The binder covers a patch of helix, loop and a little strand on a GNAT family N-acetyltransferase, where exposed hydrophobic side chains lie among polar and charged ones. Every structure and every verdict on binding here comes from computation, with no experimental measurement behind it.

Target sequence, possibly one domain of the protein: MDIVRANENDLKQVSVLFDQYRQFYKQISNVEGAYHFLVERYRKQESILFVAKQGEQYVGFVQLYPTFSSVAMKDAFILNDLFVINDFRQKGVGKELMKKAFSFANDKGARFICLETATSNIKAQQLYEKMGMTSDSSTQHYIYYWD

Starting design, a 94-residue minibinder: MSEREVRRFIREIREIRADIAARGERAYAEMERTGDEEIMEDFITAAQKEIITLLLKIFDLDLTEEQRSEAFRVADRIGNDLNEKGYLDSLPQQ

Structure prediction before any mutation:
């Protein structure tokens, strides 16, 4: 199994996985929208995407969004999406994707890499803690929607 | 591809949708009868592989942009069916 940084030629395959990922978050399937979204993020250099491959099969991905720490005056990253297809779950693929993401962020001199996960997603939380992440209960998360 | 070939492919997508739906109903009924949740998990894993294969085929076929958009719209309904039935709710998230 290989973990590599995706380029534009990978995005058709990743969009299919991304569409499956979005459905776990109750989104309506829209593969063309997924593809267009990923291409736009890639072409504008607004994302970093790593893919897990088993031979020619794409089995998972992790997507980072750049952000910043104003206080530290440093780059930072949001690990926004992590997905592994069902056949490859619980085989260490998620861990290897996160290792690659952490290595990339560290090589960029990032202040931190952060993520949000559902409180009900115990297995993901266990993985994040094994990777050395700590939960932050000291802040409130506020959202305003323009739907 | 000819228009006849495209129409045949769209019909194939609808047949795949019906097959997955029927198998989902049978898997759900068997899970309820036996209490074996692995039955539904196995169905979803198989369906995911079939959906991924179909979607990649849509990208690979020699279709116009309008034909490809129609194929994706029809194929997207397969995932929407599974989500509407709640079958994805029982799977662990990543």
């Amino acid at each position: 199994m290989d973990i590599v940084r995706a380029n534009e030629n990978d995005l058709k395959q990743v969009s299919v996985l991304f569409d499956q990922y979005r459905q776990f978050y109750k989104q309506i399937s829209n593969v063309e929208g997924a593809y267009h979204f990923l291409v736009e993020r890639y072409r504008k250099q607004e994302s970093i995407l790593f893919v897990a491959k088993q031979g020619e099969q794409y089995v998972g991905f992790v997507q980072l969004y750049p952000t910043f720490s104003s206080v530290a005056m440093k780059d930072a990253f949001i690990l926004n999406d992590l997905f592994v297809i069902n056949d490859f779950r619980q085989k260490g693929v998620g861990k290897e994707l996160m290792k690659k993401a952490f290595s990339f962020a560290n090589d960029k001199g990032a202040r931190f890499i952060c993520l949000e996960t559902a409180t009900s997603n115990i297995k993901a939380q266990q993985l994040y803690e094994k990777m050395g992440m700590t939960s932050d209960s000291s802040t409130q998360h506020y959202i305003y929607y323009w739907d | 591809m000819s228009e006849r070939e495209v129409r045949r492919f769209i019909r194939e997508i609808r047949e795949i949708r019906a097959d997955i739906a029927a198998r989902g109903e049978r898997a759900y009924a068997e899970m309820e009868r036996t209490g074996d949740e692995e039955i539904m998990e196995d169905f979803i894993t198989a369906a995911q592989k079939e959906i991924i294969t179909l979607l990649l085929k849509i990208f690979d076929l020699d279709l116009t942009e309008e034909q490809r958009s129609e194929a994706f719209r029809v194929a997207d309904r397969i995932g929407n069916d599974l989500n509407e039935k709640g079958y994805l709710d029982s799977l662990p998230q990543q």

The binder's second helix lies across the target's Val16 and Gln20, its third helix meets the stretch from Ile28 to Glu32, and its C-terminal loop reaches toward Lys26 and Phe83. Below, a changed residue is always the binder's, and the residues it contacts are the target's.

The first candidate is Q93K, in the C-terminal loop, where Gln93 only grazes Phe24, Tyr25 and Asn121. Versus the running best, here the starting design, it is predicted to bind about equally well. The lysine hydrogen-bonds to the Phe24 backbone and binder Leu88 settles against Phe24, but these peripheral contacts apparently add little.

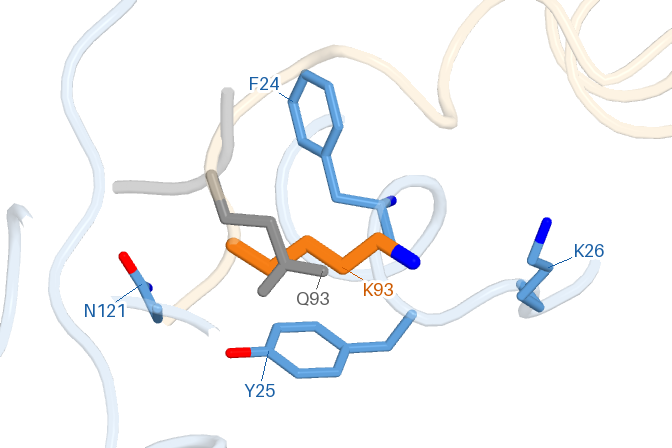
Q93K beside target Phe24, Tyr25, Lys26 and Asn121, with the old side chain gray, the new one orange and target residues blue. In every panel, a dashed line is a polar contact in that particular model; the text goes by what most predictions agree on, which may be fewer bonds.

I51D+S69R+F72H+P92E spans two helices and the loop. Ile51 brushes Gln20, Ser69 hydrogen-bonds to Glu32, Phe72 rests on Val31 and Glu32, and Pro92 skims Arg89. When these changes enter the running best, predicted binding is greatly weakened. Asp51 has no steady partner, Arg69 lies against Glu32, His72 keeps the old packing and hydrogen-bonds to Glu32, and Glu92 forms a salt bridge with Lys123. The new polar contacts do not explain the drop. Losing hydrophobic side chains at 51 and 72 might, but no change is isolated.

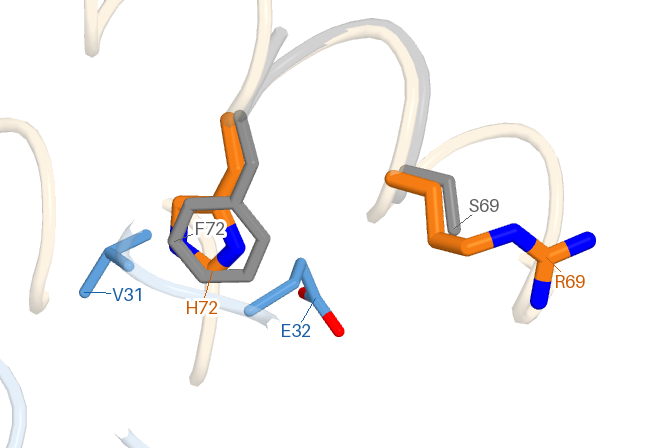
F72H and S69R with target Val31 and Glu32.

S69A removes the third-helix hydroxyl that hydrogen-bonds to Glu32. With it, the binder is expected to bind much as before. Alanine hardly reaches Glu32, which suggests that the bond is dispensable, as is common where water competes for both partners.

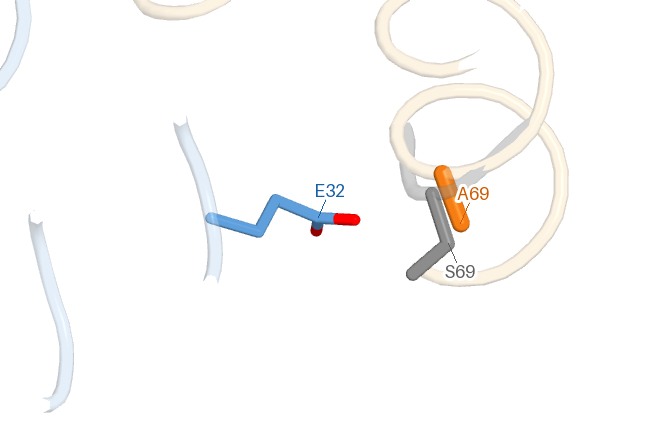
S69A with target Glu32.

In S69Q+F72R+N80L+L88Y, Ser69 and Phe72 are replaced along with Asn80, which lies on Ile28 and Ser29 and bonds to the Ser29 backbone, and Leu88, which leans on Gln23. With these in place, the binder is modelled as binding far worse. No reliable pose emerges, so new contacts cannot be read. A charged arginine beside hydrophobic Val31 is one suspect among several.

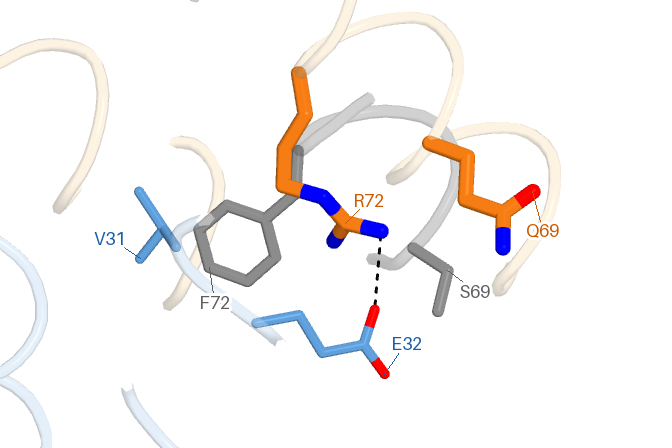
F72R and S69Q with target Val31 and Glu32.

D89E lengthens the loop aspartate that forms a salt bridge with Lys26. Against the running best, it is predicted to bind about as well. Glutamate keeps the bridge and lies along the lysine, so the extra length seems easily accommodated.

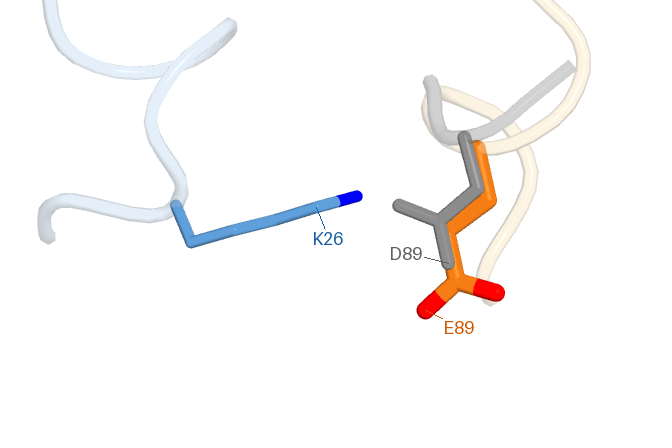
D89E with target Lys26.

D76E lengthens an acid in the third helix. Asp76 sits on Ser29 and Asn30, hydrogen-bonds to Ser29 and the Val31 backbone, and lies close to the like charge of Asp19. Once the change is introduced, predicted binding improves. Glu76 keeps the packing and the Val31 bond, drops the Ser29 bond, and no longer crowds Asp19. Elsewhere, the backbone of binder Gln93 bonds to Asn121, and binder Asn80 loses its packing on Ser29. The longer chain probably eases charge repulsion while still reaching the target's backbone. This candidate becomes the running best.

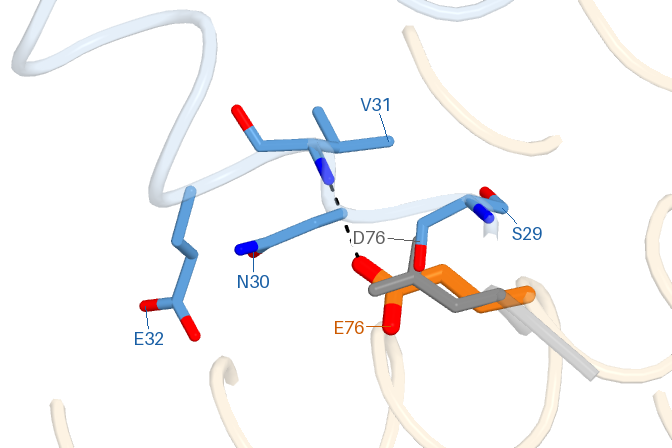
D76E with target Ser29, Asn30, Val31 and Glu32.

Q94N shortens the terminal residue. In the running best, Gln94 touches Phe83, Val84 and Arg89, bonds to the Val84 backbone, and uses its own backbone to bond to Tyr25 and Asn121. The shortened version is expected to bind about as before. Asn94 has only a hydrogen bond to Tyr25, so the terminus probably contributes less than its contacts imply.

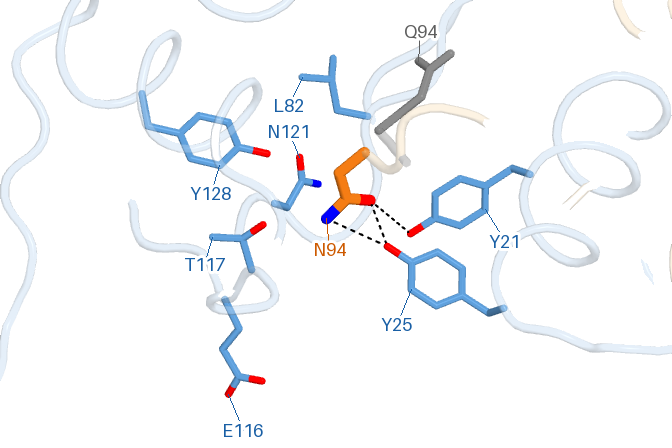
Q94N with target residues including Tyr21, Tyr25, Leu82 and Asn121.

F59N replaces a second-helix ring that nestles among Lys12, Val16, Val31 and Tyr35. With asparagine in place, the binder is predicted to bind worse. Asn59 only brushes Lys12 and Val16, and the binder's loop loses contacts with Gln23, Tyr25 and Asn121. A small polar amide probably leaves this hydrophobic patch uncovered.

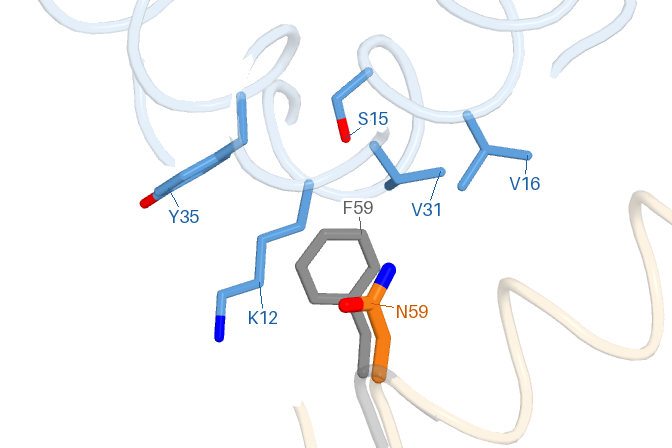
F59N with target Lys12, Ser15, Val16, Val31 and Tyr35.

Q48I+F72Y+E76K+Q93I alters second-helix Gln48, which lies on Ile85 and Asn86 and bonds to the latter's side chain and backbone. It also alters Phe72 on Val31 and Glu32, Glu76 at the Val31 backbone, and Gln93, whose backbone bonds to Asn121. Versus the running best, computed binding is far worse, and no dependable pose is found. Neither Ile48 nor Lys76 can accept hydrogen bonds with its side chain, which may matter, but the blame cannot be assigned.

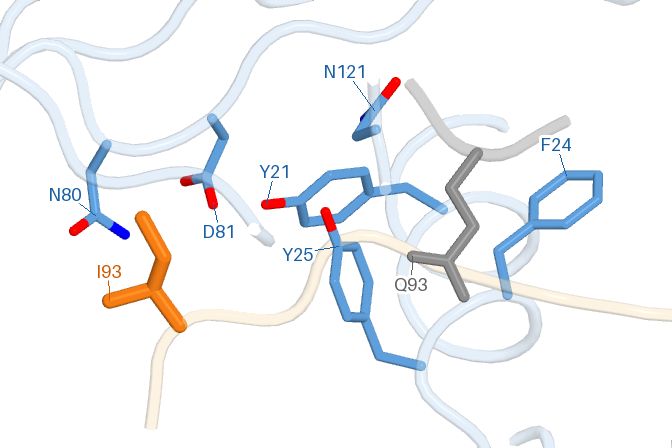
Q93I laid onto the running best's pose, with target residues including Tyr21, Phe24, Tyr25 and Asn121.

Q94D puts an acid at the terminus, where Gln94 touches Phe83, Val84 and Arg89. When it is introduced, predicted binding is essentially unchanged. Asp94 rests on Leu82, keeps the Val84 backbone bond and forms a salt bridge with Arg89. At a presumably mobile chain end, even a well-matched charge seems to earn little.

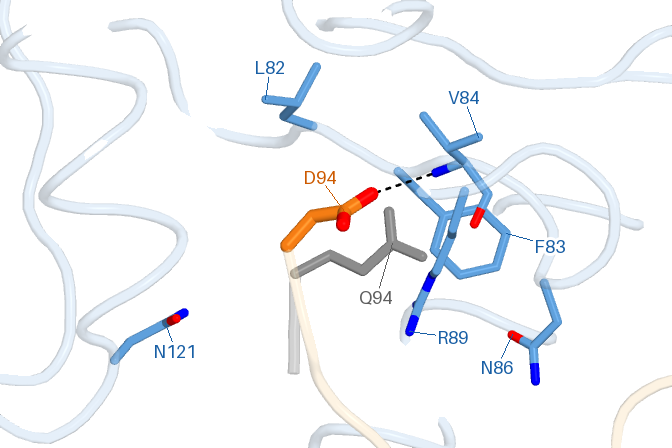
Q94D with target residues including Leu82, Val84 and Arg89.

Q93K returns, now alongside Glu76, where the Gln93 backbone bonds to Asn121. The binder is expected to bind with much the same strength. Lys93 loses that bond and merely skims Phe24, Tyr25 and Asn121, suggesting that the bond carries little weight.

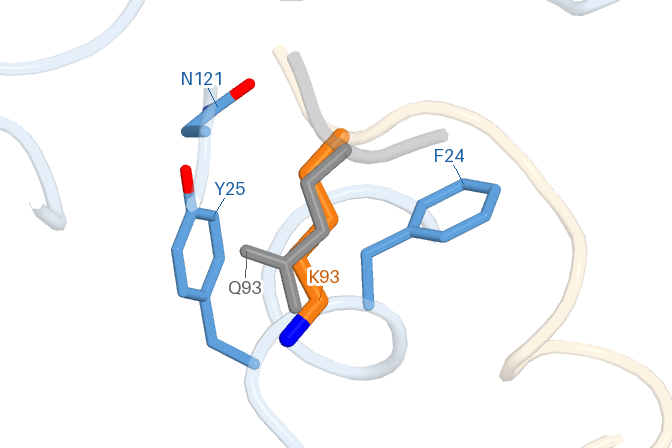
Q93K with target Phe24, Tyr25 and Asn121.

L55F enlarges a second-helix leucine that covers Val16 and Val31. With the ring in place, modelled binding is about the same. Phe55 covers the same valines, so either hydrophobic side chain appears to serve, and the extra bulk finds no new partner.

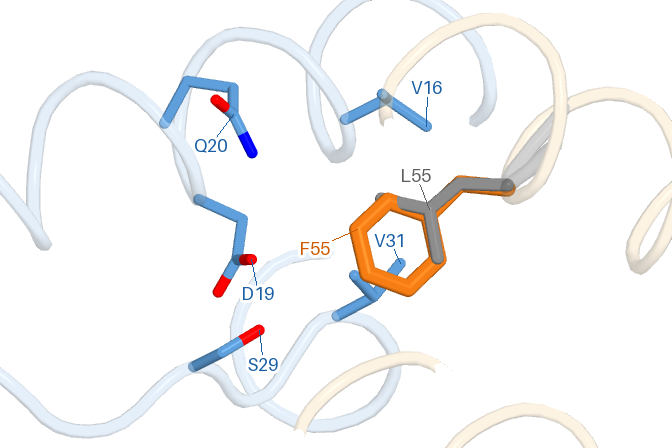
L55F with target Val16, Asp19, Gln20, Ser29 and Val31.

D89E is also tried alongside Glu76, with Asp89 still paired with Lys26. Versus the running best, it is predicted to bind about equally well. This time the bridge disappears and Glu89 just grazes Phe24, while binder Leu88 and Pro92 settle on Phe24 and Tyr25. Either the bridge is minor or the new packing compensates.

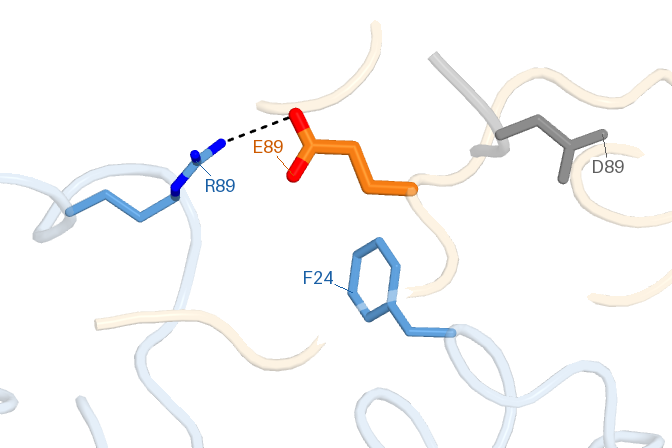
D89E with target Phe24 and Arg89, the old binder laid onto the new pose.

P92M replaces the loop proline, whose backbone now hydrogen-bonds to Arg89. Introducing it leaves computed binding essentially where it was. Met92 lies against Phe24 instead, apparently an even trade of a polar contact for a hydrophobic one.

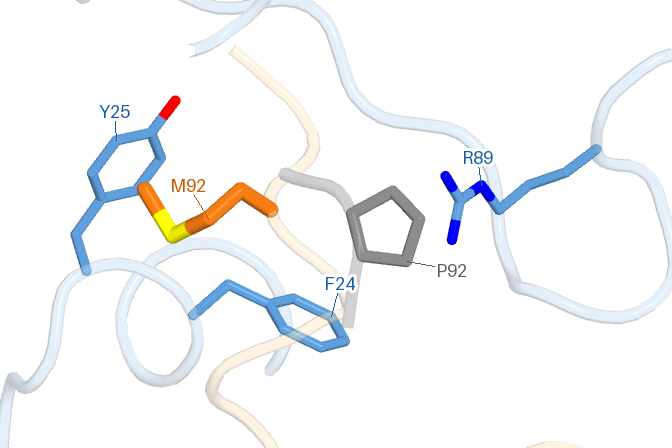
P92M with target Phe24, Tyr25 and Arg89.

F59I+F72L+N80Q+Q94V replaces Phe59 on the patch around Val16 and Val31, Phe72 on Val31 and Glu32, Asn80 at the Ser29 backbone, and Gln94 by Phe83 and Val84. With these changes, the binder is expected to bind far less tightly. Ile59 reaches only Lys12, Leu72 only Glu32, Gln80 rests on Ile28 without the backbone bond, and Val94 lies on Leu82 and Ala124. Both rings have left Val31, a likely cause that agrees with F59N, although the changes cannot be separated.

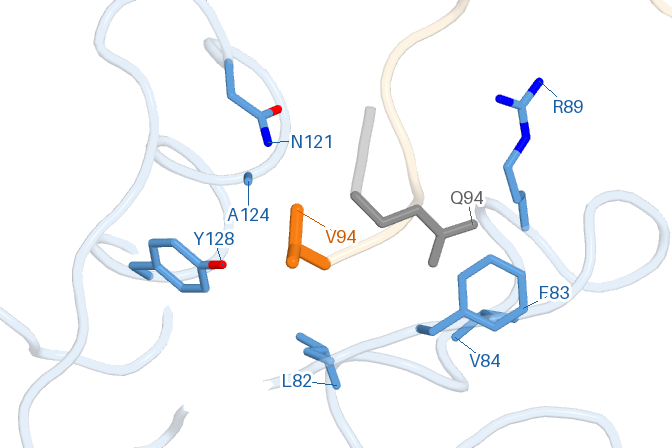
Q94V with target residues including Leu82, Phe83, Val84 and Ala124.

Q48N shortens the glutamine that lies on Ile85 and Asn86 and hydrogen-bonds to Asn86. With it in place, the binder is predicted to bind worse. Asn48 keeps a bond to Asn86 but loses the packing there and on Ile85, along with the bond to the Asn86 backbone. It contacts Gln20 instead, and the binder's tail rearranges. The shorter reach may leave Ile85 uncovered, with nothing else taking over.

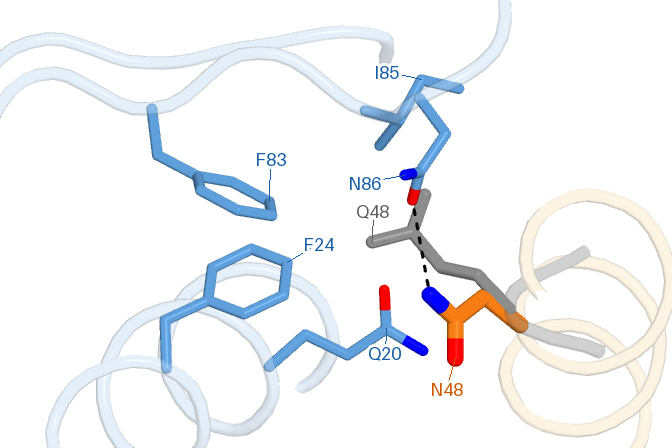
Q48N with target Gln20, Phe24, Phe83, Ile85 and Asn86.

E38K+I52R+N83L+Q94N combines changes at Glu38, which has no steady target contact, second-helix Ile52 on Val16 and Gln20, third-helix Asn83, which skims Gln23, Lys26 and Gln27, and Gln94 by Phe83 and Val84. Versus the running best, it is predicted to bind better. Arg52 keeps the old packing, extends to Ile85 and hydrogen-bonds to Gln20. Leu83 lies against Lys26, Asn94 touches Phe83, and Lys38 still has no partner. Binder Gln48 shifts from Ile85 toward Gln20, much as Asn48 did, but here Arg52 covers Ile85. Since Q94N alone made little difference, Arg52 and Leu83 are the likelier contributors, though neither is isolated. These changes are carried forward.

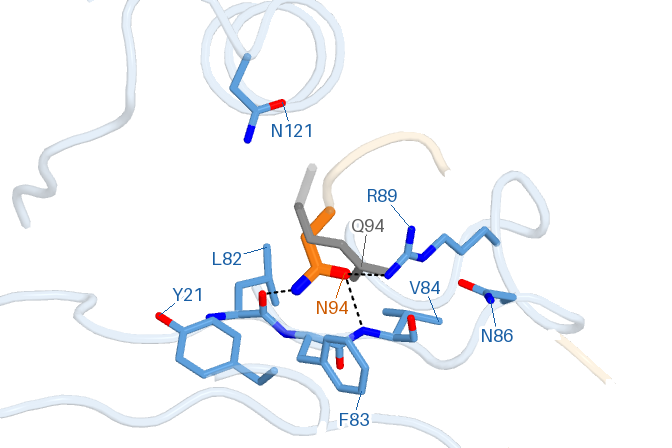
Q94N with target residues including Phe83, Val84, Asn86 and Arg89.

The best design overall is therefore the start plus E38K+I52R+D76E+N83L+Q94N, with a confidently modelled interface and better predicted binding than the start.

Final sequence: MSEREVRRFIREIREIRADIAARGERAYAEMERTGDEKIMEDFITAAQKEIRTLLLKIFDLDLTEEQRSEAFRVAERIGNDLLEKGYLDSLPQN

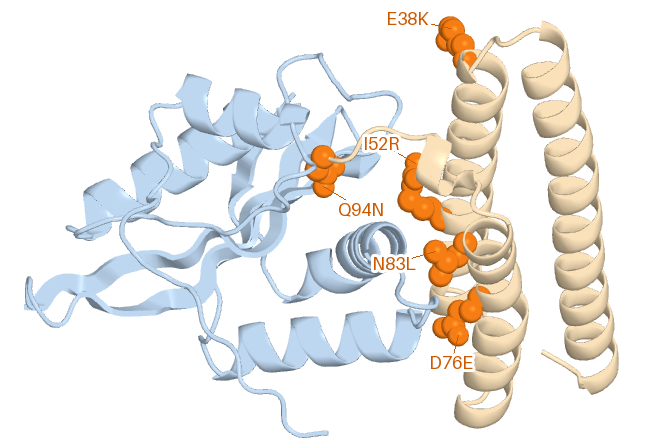
The whole final complex, with the target pale blue, the binder pale orange and side chains that differ from the start as orange spheres.

The predictions favor hydrophobic cover for the target's Val16, Val31 and Tyr35: phenylalanine at binder position 59, leucine or phenylalanine at 55, and probably phenylalanine at 72, which was replaced only in combinations, all predicted to be far worse. Around that core, they favor glutamate over aspartate at 76, reaching the target's Val31 backbone while clear of its Asp19, and glutamine over asparagine at 48, beside its Asn86. Arginine at 52 and leucine at 83 are supported only as part of a set.

The models argue against a small polar residue at 59, a shorter side chain at 48, and swapping several helix contact residues at once. Binder position 69 and loop positions 89 and 92 to 94 tolerate every single change tried, and adding hydrogen bonds or salt bridges at the tail brings no predicted gain by itself.